# Nanobody mutants against a DUF982 domain-containing protein

The target is a DUF982 domain-containing protein from Brucellaceae.

Target sequence: MPFRGNKYQGTYAPEDLRVLQVAYNRCCAVLDRCPTTHEDKEILARAIIRTYVSGAHDPDKIAEIVAKLELARV

Starting nanobody, numbered sequentially along the chain: QVQLQESGGGLVQAGGSLRLSCAASGTPDDVDMMGWYRQAPGKERELVAGIMSDGGTNYADSVKGRFTISRDNAKNTVYLQMNSLKPEDTAVYYCAVLGVSDSDGLVFAFYWGQGTQVTVSS

All structures and binding outcomes described here are computational predictions, and none has been measured.

## 1. D102N/F108D

With D102N/F108D, predicted binding falls sharply below that of the starting design, which remains the running best. Both positions lie in the binder's CDR3. D102 originally forms a salt bridge with target K41, although it also sits near the negatively charged E42. F108 rests against the target's helical residues L20, Q21, Y24, A45, I48 and I49. The mutant cannot be placed reliably on the target. Putting a carboxylate against this largely nonpolar surface is probably costly, but the simultaneous loss of charge at position 102 may contribute.

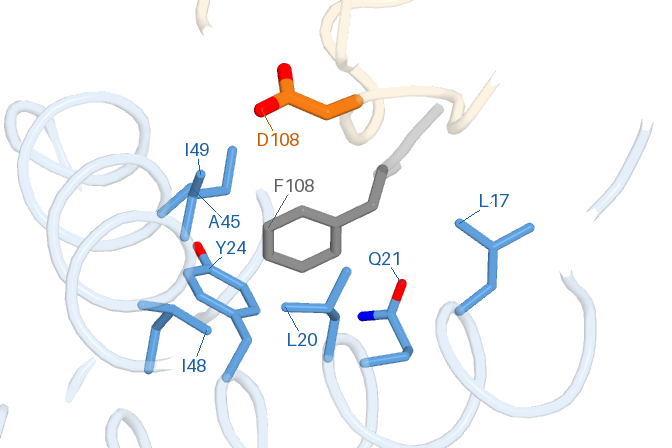
F108D laid onto the earlier design's pose, with the old side chain gray, the new one orange, and target residues including L20, Y24, I48 and I49 blue. Dashes in these pictures mark polar contacts in a single prediction; the text counts only contacts that most of the models share.

## 2. N58L

The N58L mutant's modelled affinity appears lower than that of the running best, and the mutation is dropped. In the binder's CDR2, N58 lies against target V53 and S54 and hydrogen-bonds to the V53 backbone. With leucine, no dependable binding arrangement emerges. A bulkier, nonpolar side chain may fit poorly beside the polar backbone at this helix end.

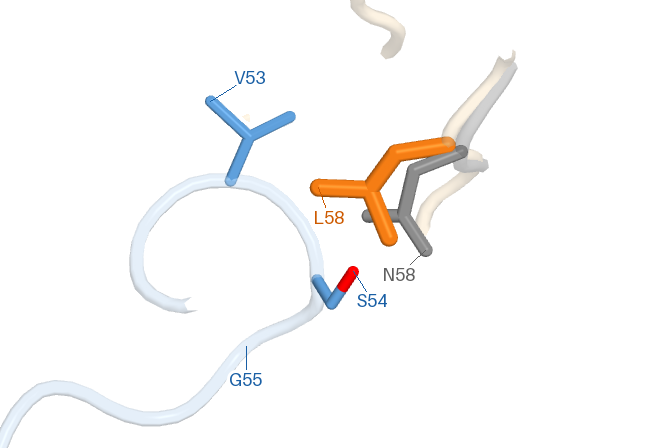
N58L laid onto the earlier design's pose, beside target V53, S54 and G55.

## 3. D32S/G99W/D102Q/F108T

The prediction for D32S/G99W/D102Q/F108T places it far below the running best, which is retained. In the binder's CDR1, D32 contacts target I49 and forms a salt bridge with R46, while G99 in CDR3 only grazes I49. The mutant removes the charges that pair with target R46 and K41, replaces the broadly contacting F108 ring with a small threonine, and adds a tryptophan where there was no side chain. Its position on the target is uncertain, and any of these mutations could be responsible.

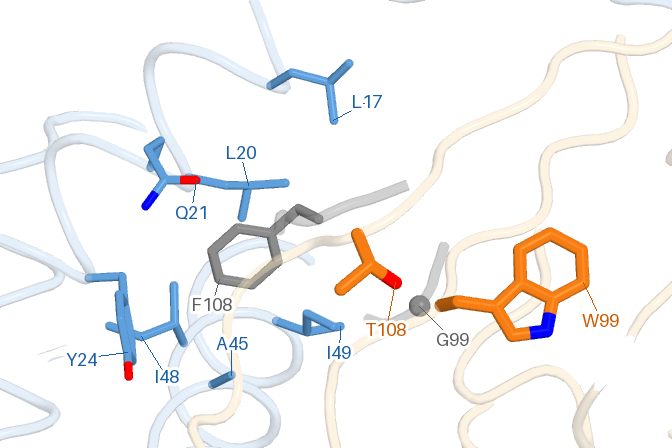
F108T and G99W laid onto the earlier design's pose, near target L20, Y24, A45, I48 and I49.

## 4. D29F/D32E

Binding is predicted to rise with D29F/D32E, and this CDR1 mutant becomes the running best. Binder position 29 makes no persistent target contact as either aspartate or phenylalanine. E32 preserves the contacts of D32 with target R46 and I49, including the R46 salt bridge, while binder N58 loses its hydrogen bond to target V53. Glutamate offers the same charge with a longer reach, but the contacts neither explain the gain nor show which mutation supplies it.

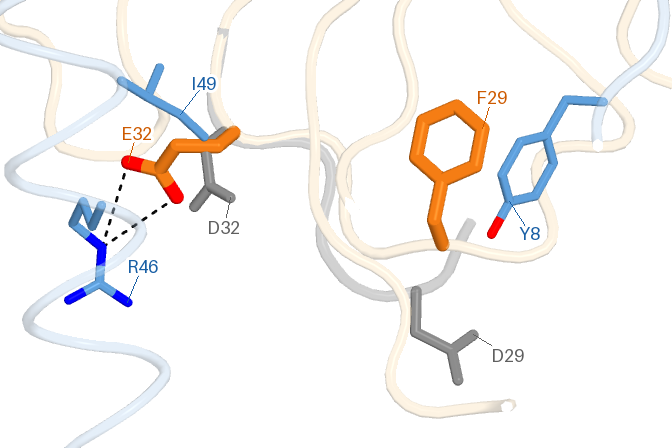
D32E and D29F, shown with target Y8, R46 and I49.

## 5. N58F/V107D

Compared with the running best, N58F/V107D has a much lower computed affinity and is discarded. Beforehand, binder N58 rests on target V53, and V107 in CDR3 just brushes target Y8. The mutant yields no trustworthy model of the complex. Phenylalanine may repeat the difficulty that leucine has at position 58, although the new charge between binder L106 and F108 could also disturb the loop.

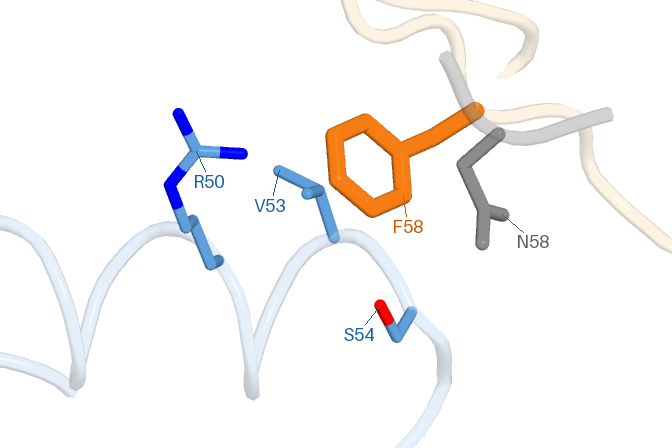
N58F, shown with target R50, V53 and S54.

## 6. E32D/M52L/D104G/L106I

Modelling places E32D/M52L/D104G/L106I above the running best, and all four mutations are carried forward. Back at aspartate, binder position 32 keeps its salt bridge with target R46 but no longer lies against I49. In CDR2, L52 retains the contact of M52 with target R50 and also gives up I49.

In CDR3, G104 lightly touches target T36 and K41, whereas D104 had no lasting contact. I106 covers the same target residues as L106, namely Y24, K41, E42 and A45. The hydrogen bond from binder N58 to the target V53 backbone also returns. Glycine may let the loop settle more comfortably, but no single mutation can be credited.

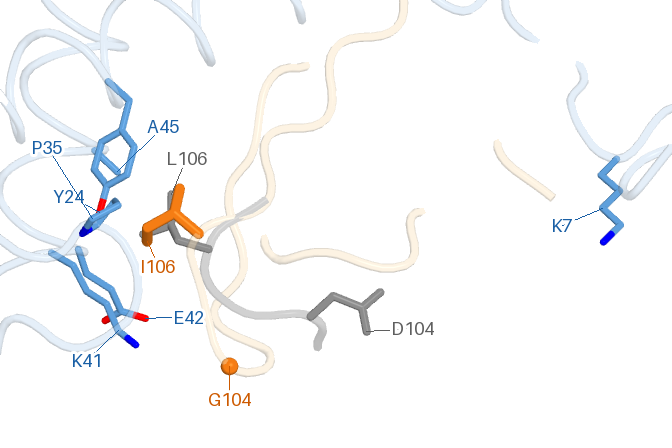
L106I and D104G, shown with target Y24, P35, K41, E42 and A45.

## 7. N58G

With N58G, predicted binding stays about the same, so the running best keeps its asparagine. Glycine loses the hydrogen bond to the target V53 backbone and makes only marginal contact with that residue. Elsewhere, binder framework residue Y37 gains a hydrogen bond to target Y52, binder L47 meets the same tyrosine, and binder F110 reaches target P14. Binder W112 loses its packing against target T11. These adjustments may offset one another, and they suggest that the N58 hydrogen bond is dispensable: removing the side chain is tolerated better than replacing it with leucine.

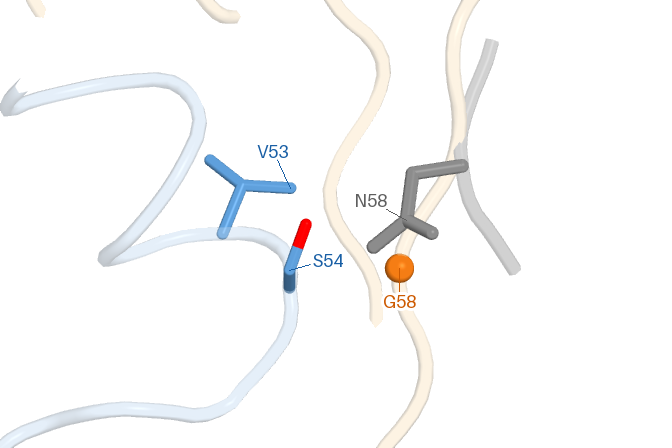
N58G, shown with target V53 and S54.

## 8. Y111D

The Y111D mutant's expected affinity is far lower than that of the running best, and it is set aside. Y111, at the end of the binder's CDR3, lies against Y12 in a target loop. With aspartate, the model finds no convincing placement for the nanobody. A short, charged side chain cannot reproduce the tyrosine's aromatic contact. It might also unsettle its neighbours, binder F110 and W112, which both engage the backbone of this target loop.

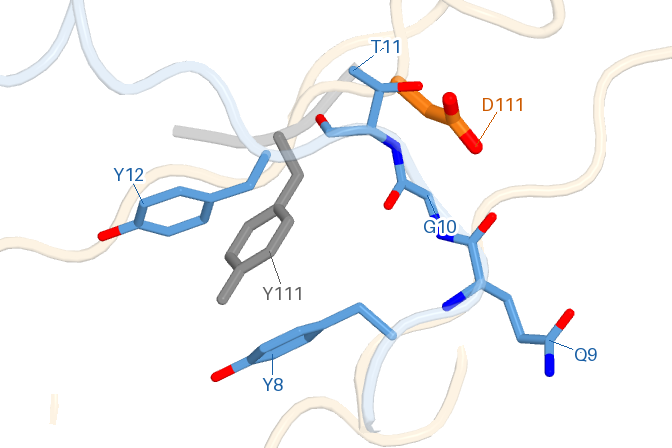
Y111D laid onto the earlier design's pose, beside target residues Y8 to Y12.

## 9. F110P

The calculation puts F110P well below the running best, which is unchanged. F110 in the binder's CDR3 contacts target A13, D16 and L17, and its backbone hydrogen-bonds to that of A13. Proline keeps only the L17 contact, and the nanobody moves on the target, with binder V100 now meeting target A45. Proline has neither an aromatic ring nor a backbone NH, and it restricts the chain's conformation, so both side-chain fit and backbone pairing probably suffer.

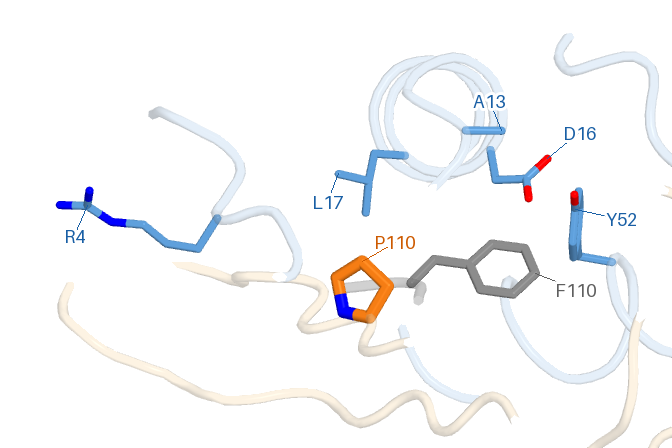
F110P, shown with target A13, D16, L17 and Y52.

## 10. L98F/F110N

Predicted binding drops steeply with L98F/F110N, and neither mutation is kept. In the binder's CDR3, L98 contacts target L20 and I49, and phenylalanine extends this to Y52 and V53. N110 still touches target L17 and gains a hydrogen bond to D16, but the backbone bond to A13 disappears, as does the bond from binder N58 to target V53. The new contacts evidently do not compensate. Loss of the F110 ring is a plausible cause shared with F110P, though crowding by F98 cannot be excluded.

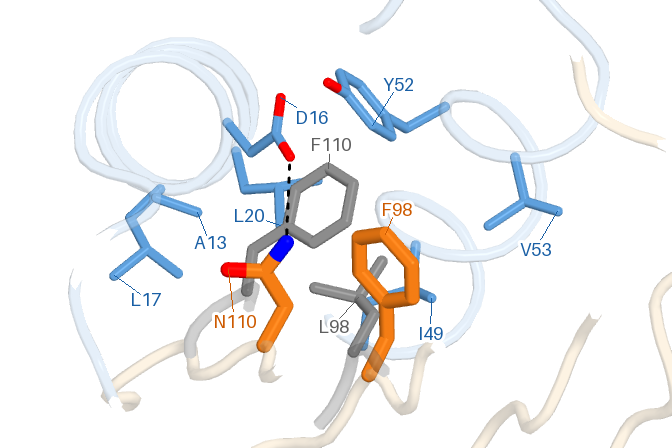
F110N and L98F, shown with target A13, D16, L17, L20, I49 and Y52.

## 11. N58P/D102G

Relative to the running best, N58P/D102G appears to have a much weaker modelled affinity, and it is not pursued. The mutations remove the binder side chains that hydrogen-bond to the target V53 backbone and form the salt bridge with target K41. No reliable complex is obtained. Because glycine is tolerated at position 58, losing that hydrogen bond is unlikely to be the whole explanation. Proline may distort CDR2, or CDR3 may depend on the D102 charge.

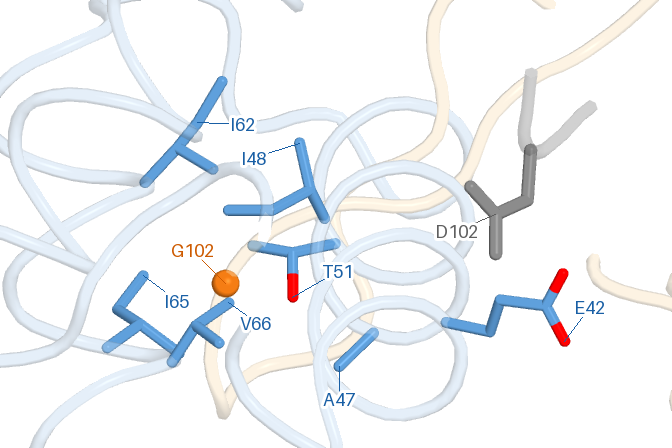
D102G laid onto the earlier design's pose, with target residues including E42, A47, I48 and T51.

## 12. G105H

Computation ranks G105H far below the running best, so glycine stays. Binder G105, in CDR3, skims target T36 and K41. Histidine makes fuller contact with T36, but binder N58 loses its hydrogen bond to target V53 and binder W112 no longer packs against target T11. These distant losses suggest that accommodating the side chain disturbs the wider fit, perhaps because the loop relies on glycine's small size or backbone freedom.

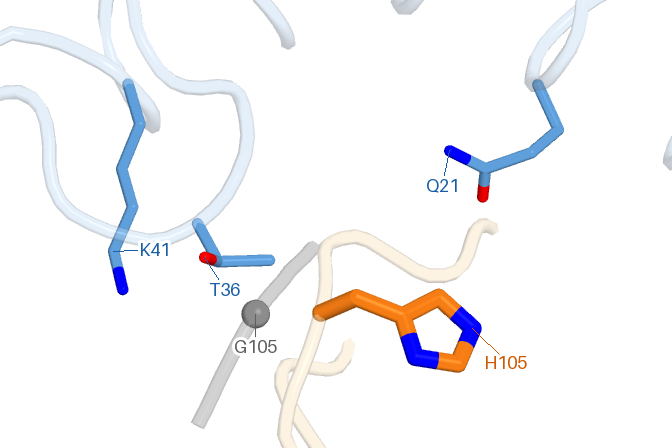
G105H, shown with target Q21, T36 and K41.

## 13. M33V/G104Y

With M33V/G104Y, binding is expected to decline greatly, and the running best stands. In the binder's CDR1, valine preserves the contact of M33 with target V53. In CDR3, Y104 forms no consistent target contact in place of the glycine's light touch on T36 and K41. These small differences do not account for so large a loss. Reduced loop flexibility and a poorer fit of the shorter valine are both possible.

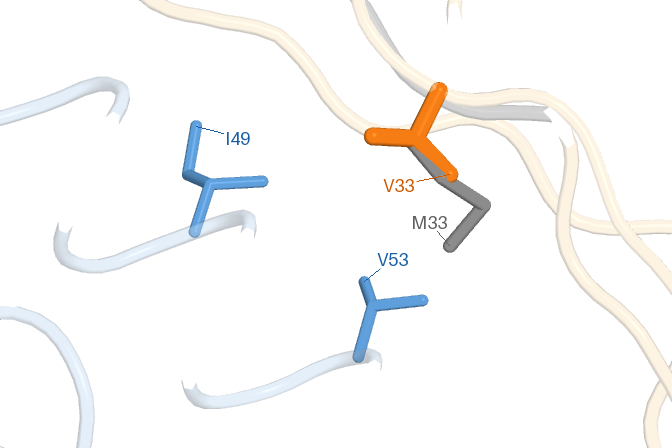
M33V, shown with target I49 and V53.

## 14. D32E

The D32E mutant's predicted affinity is higher than that of the running best, which it replaces. In this background, D32 in the binder's CDR1 only forms a salt bridge with target R46. E32 bridges to both R46 and R50 and lies along these arginines and I49. The extra methylene group probably brings the carboxylate within reach of R50 while adding nonpolar contact. Here the benefit of glutamate is isolated, which suggests that mutant 6 improves despite its return to aspartate.

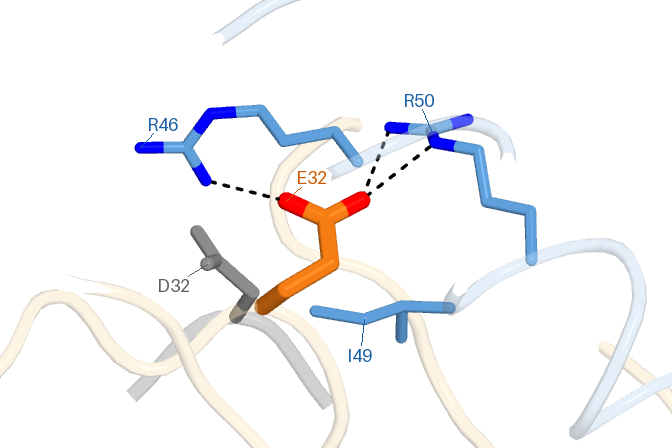
D32E, shown with target R46, I49 and R50.

## 15. N58G/V100I

In the predictions, N58G/V100I falls far below the running best and is discarded. Binder N58, by now only brushing target V53 and S54, gives way to a glycine without stable contacts. V100 in CDR3 sits against target A45 and R46, whereas I100 merely grazes P2 and I49. The nanobody is displaced: its E32 loses the salt bridge to target R50, and its F110 loses packing against target A13 and D16. N58G alone is roughly neutral in an earlier background, so the larger isoleucine is the likelier cause, perhaps because space beside the helix is limited.

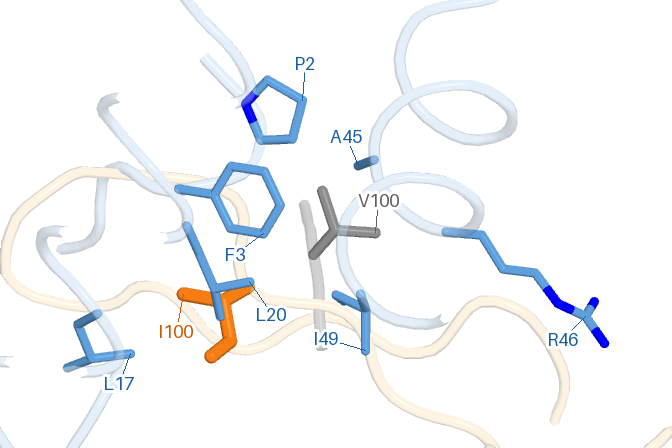
V100I, shown with target residues including P2, A45, R46 and I49.

## 16. V107I

Computed binding goes down with V107I, and the running best keeps its valine. V107 in the binder's CDR3 has no sustained target contact, while isoleucine reaches target Y24, K41 and A45. The added contacts do not explain the decline. Binder I106 already touches these residues, so the larger side chain may be competing for an occupied surface.

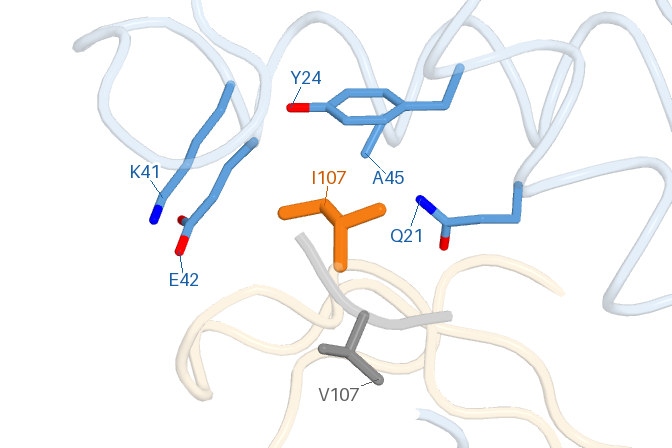
V107I, shown with target Q21, Y24, K41, E42 and A45.

## The final design

Mutant 14 is the best design overall. It differs from the start by D29F/D32E/M52L/D104G/L106I, is predicted to bind much better, and has a confidently modelled interface.

Final sequence: QVQLQESGGGLVQAGGSLRLSCAASGTPFDVEMMGWYRQAPGKERELVAGILSDGGTNYADSVKGRFTISRDNAKNTVYLQMNSLKPEDTAVYYCAVLGVSDSGGIVFAFYWGQGTQVTVSS

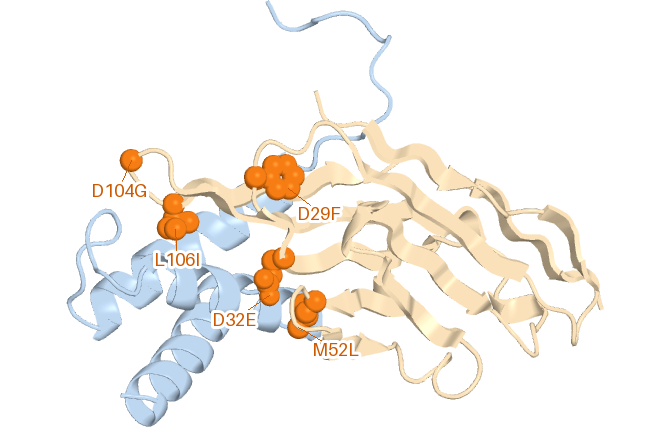
The whole final complex, with the target pale blue, the binder pale orange and the side chains that differ from the start shown as orange spheres.

## What the target asks of a binder

The predictions favor a nonpolar CDR3 surface against the target's helices. Binder F108 covers target L20, Q21, Y24, A45, I48 and I49, supported by the aliphatic L98, V100 and I106. Aromatic residues are preferred at binder positions 110 and 111, with the backbones of F110 and W112 pairing with target A13 and T11. Binder M33 and L47 provide nonpolar cover for target V53.

Complementary charges surround this surface. Glutamate at binder position 32 has the clearest support, reaching both target R46 and R50. Binder D30 also pairs with target R46, D54 with R50, and framework R45 with D16, although these three are untested by mutation. Binder D102 pairs with target K41, and every mutant lacking it fares poorly, but always alongside other mutations.

The predictions disfavor small or polar replacements for the binder's CDR3 aromatics, though F108 is never changed alone. They also argue against proline at 110, bulky nonpolar residues at 58, and added bulk at 105, 107 and probably 100. Glycine at 104 is present in the best design, but its own contribution is unresolved. Extra contacts alone are a poor guide, since several mutants gain them and are still predicted to bind more weakly.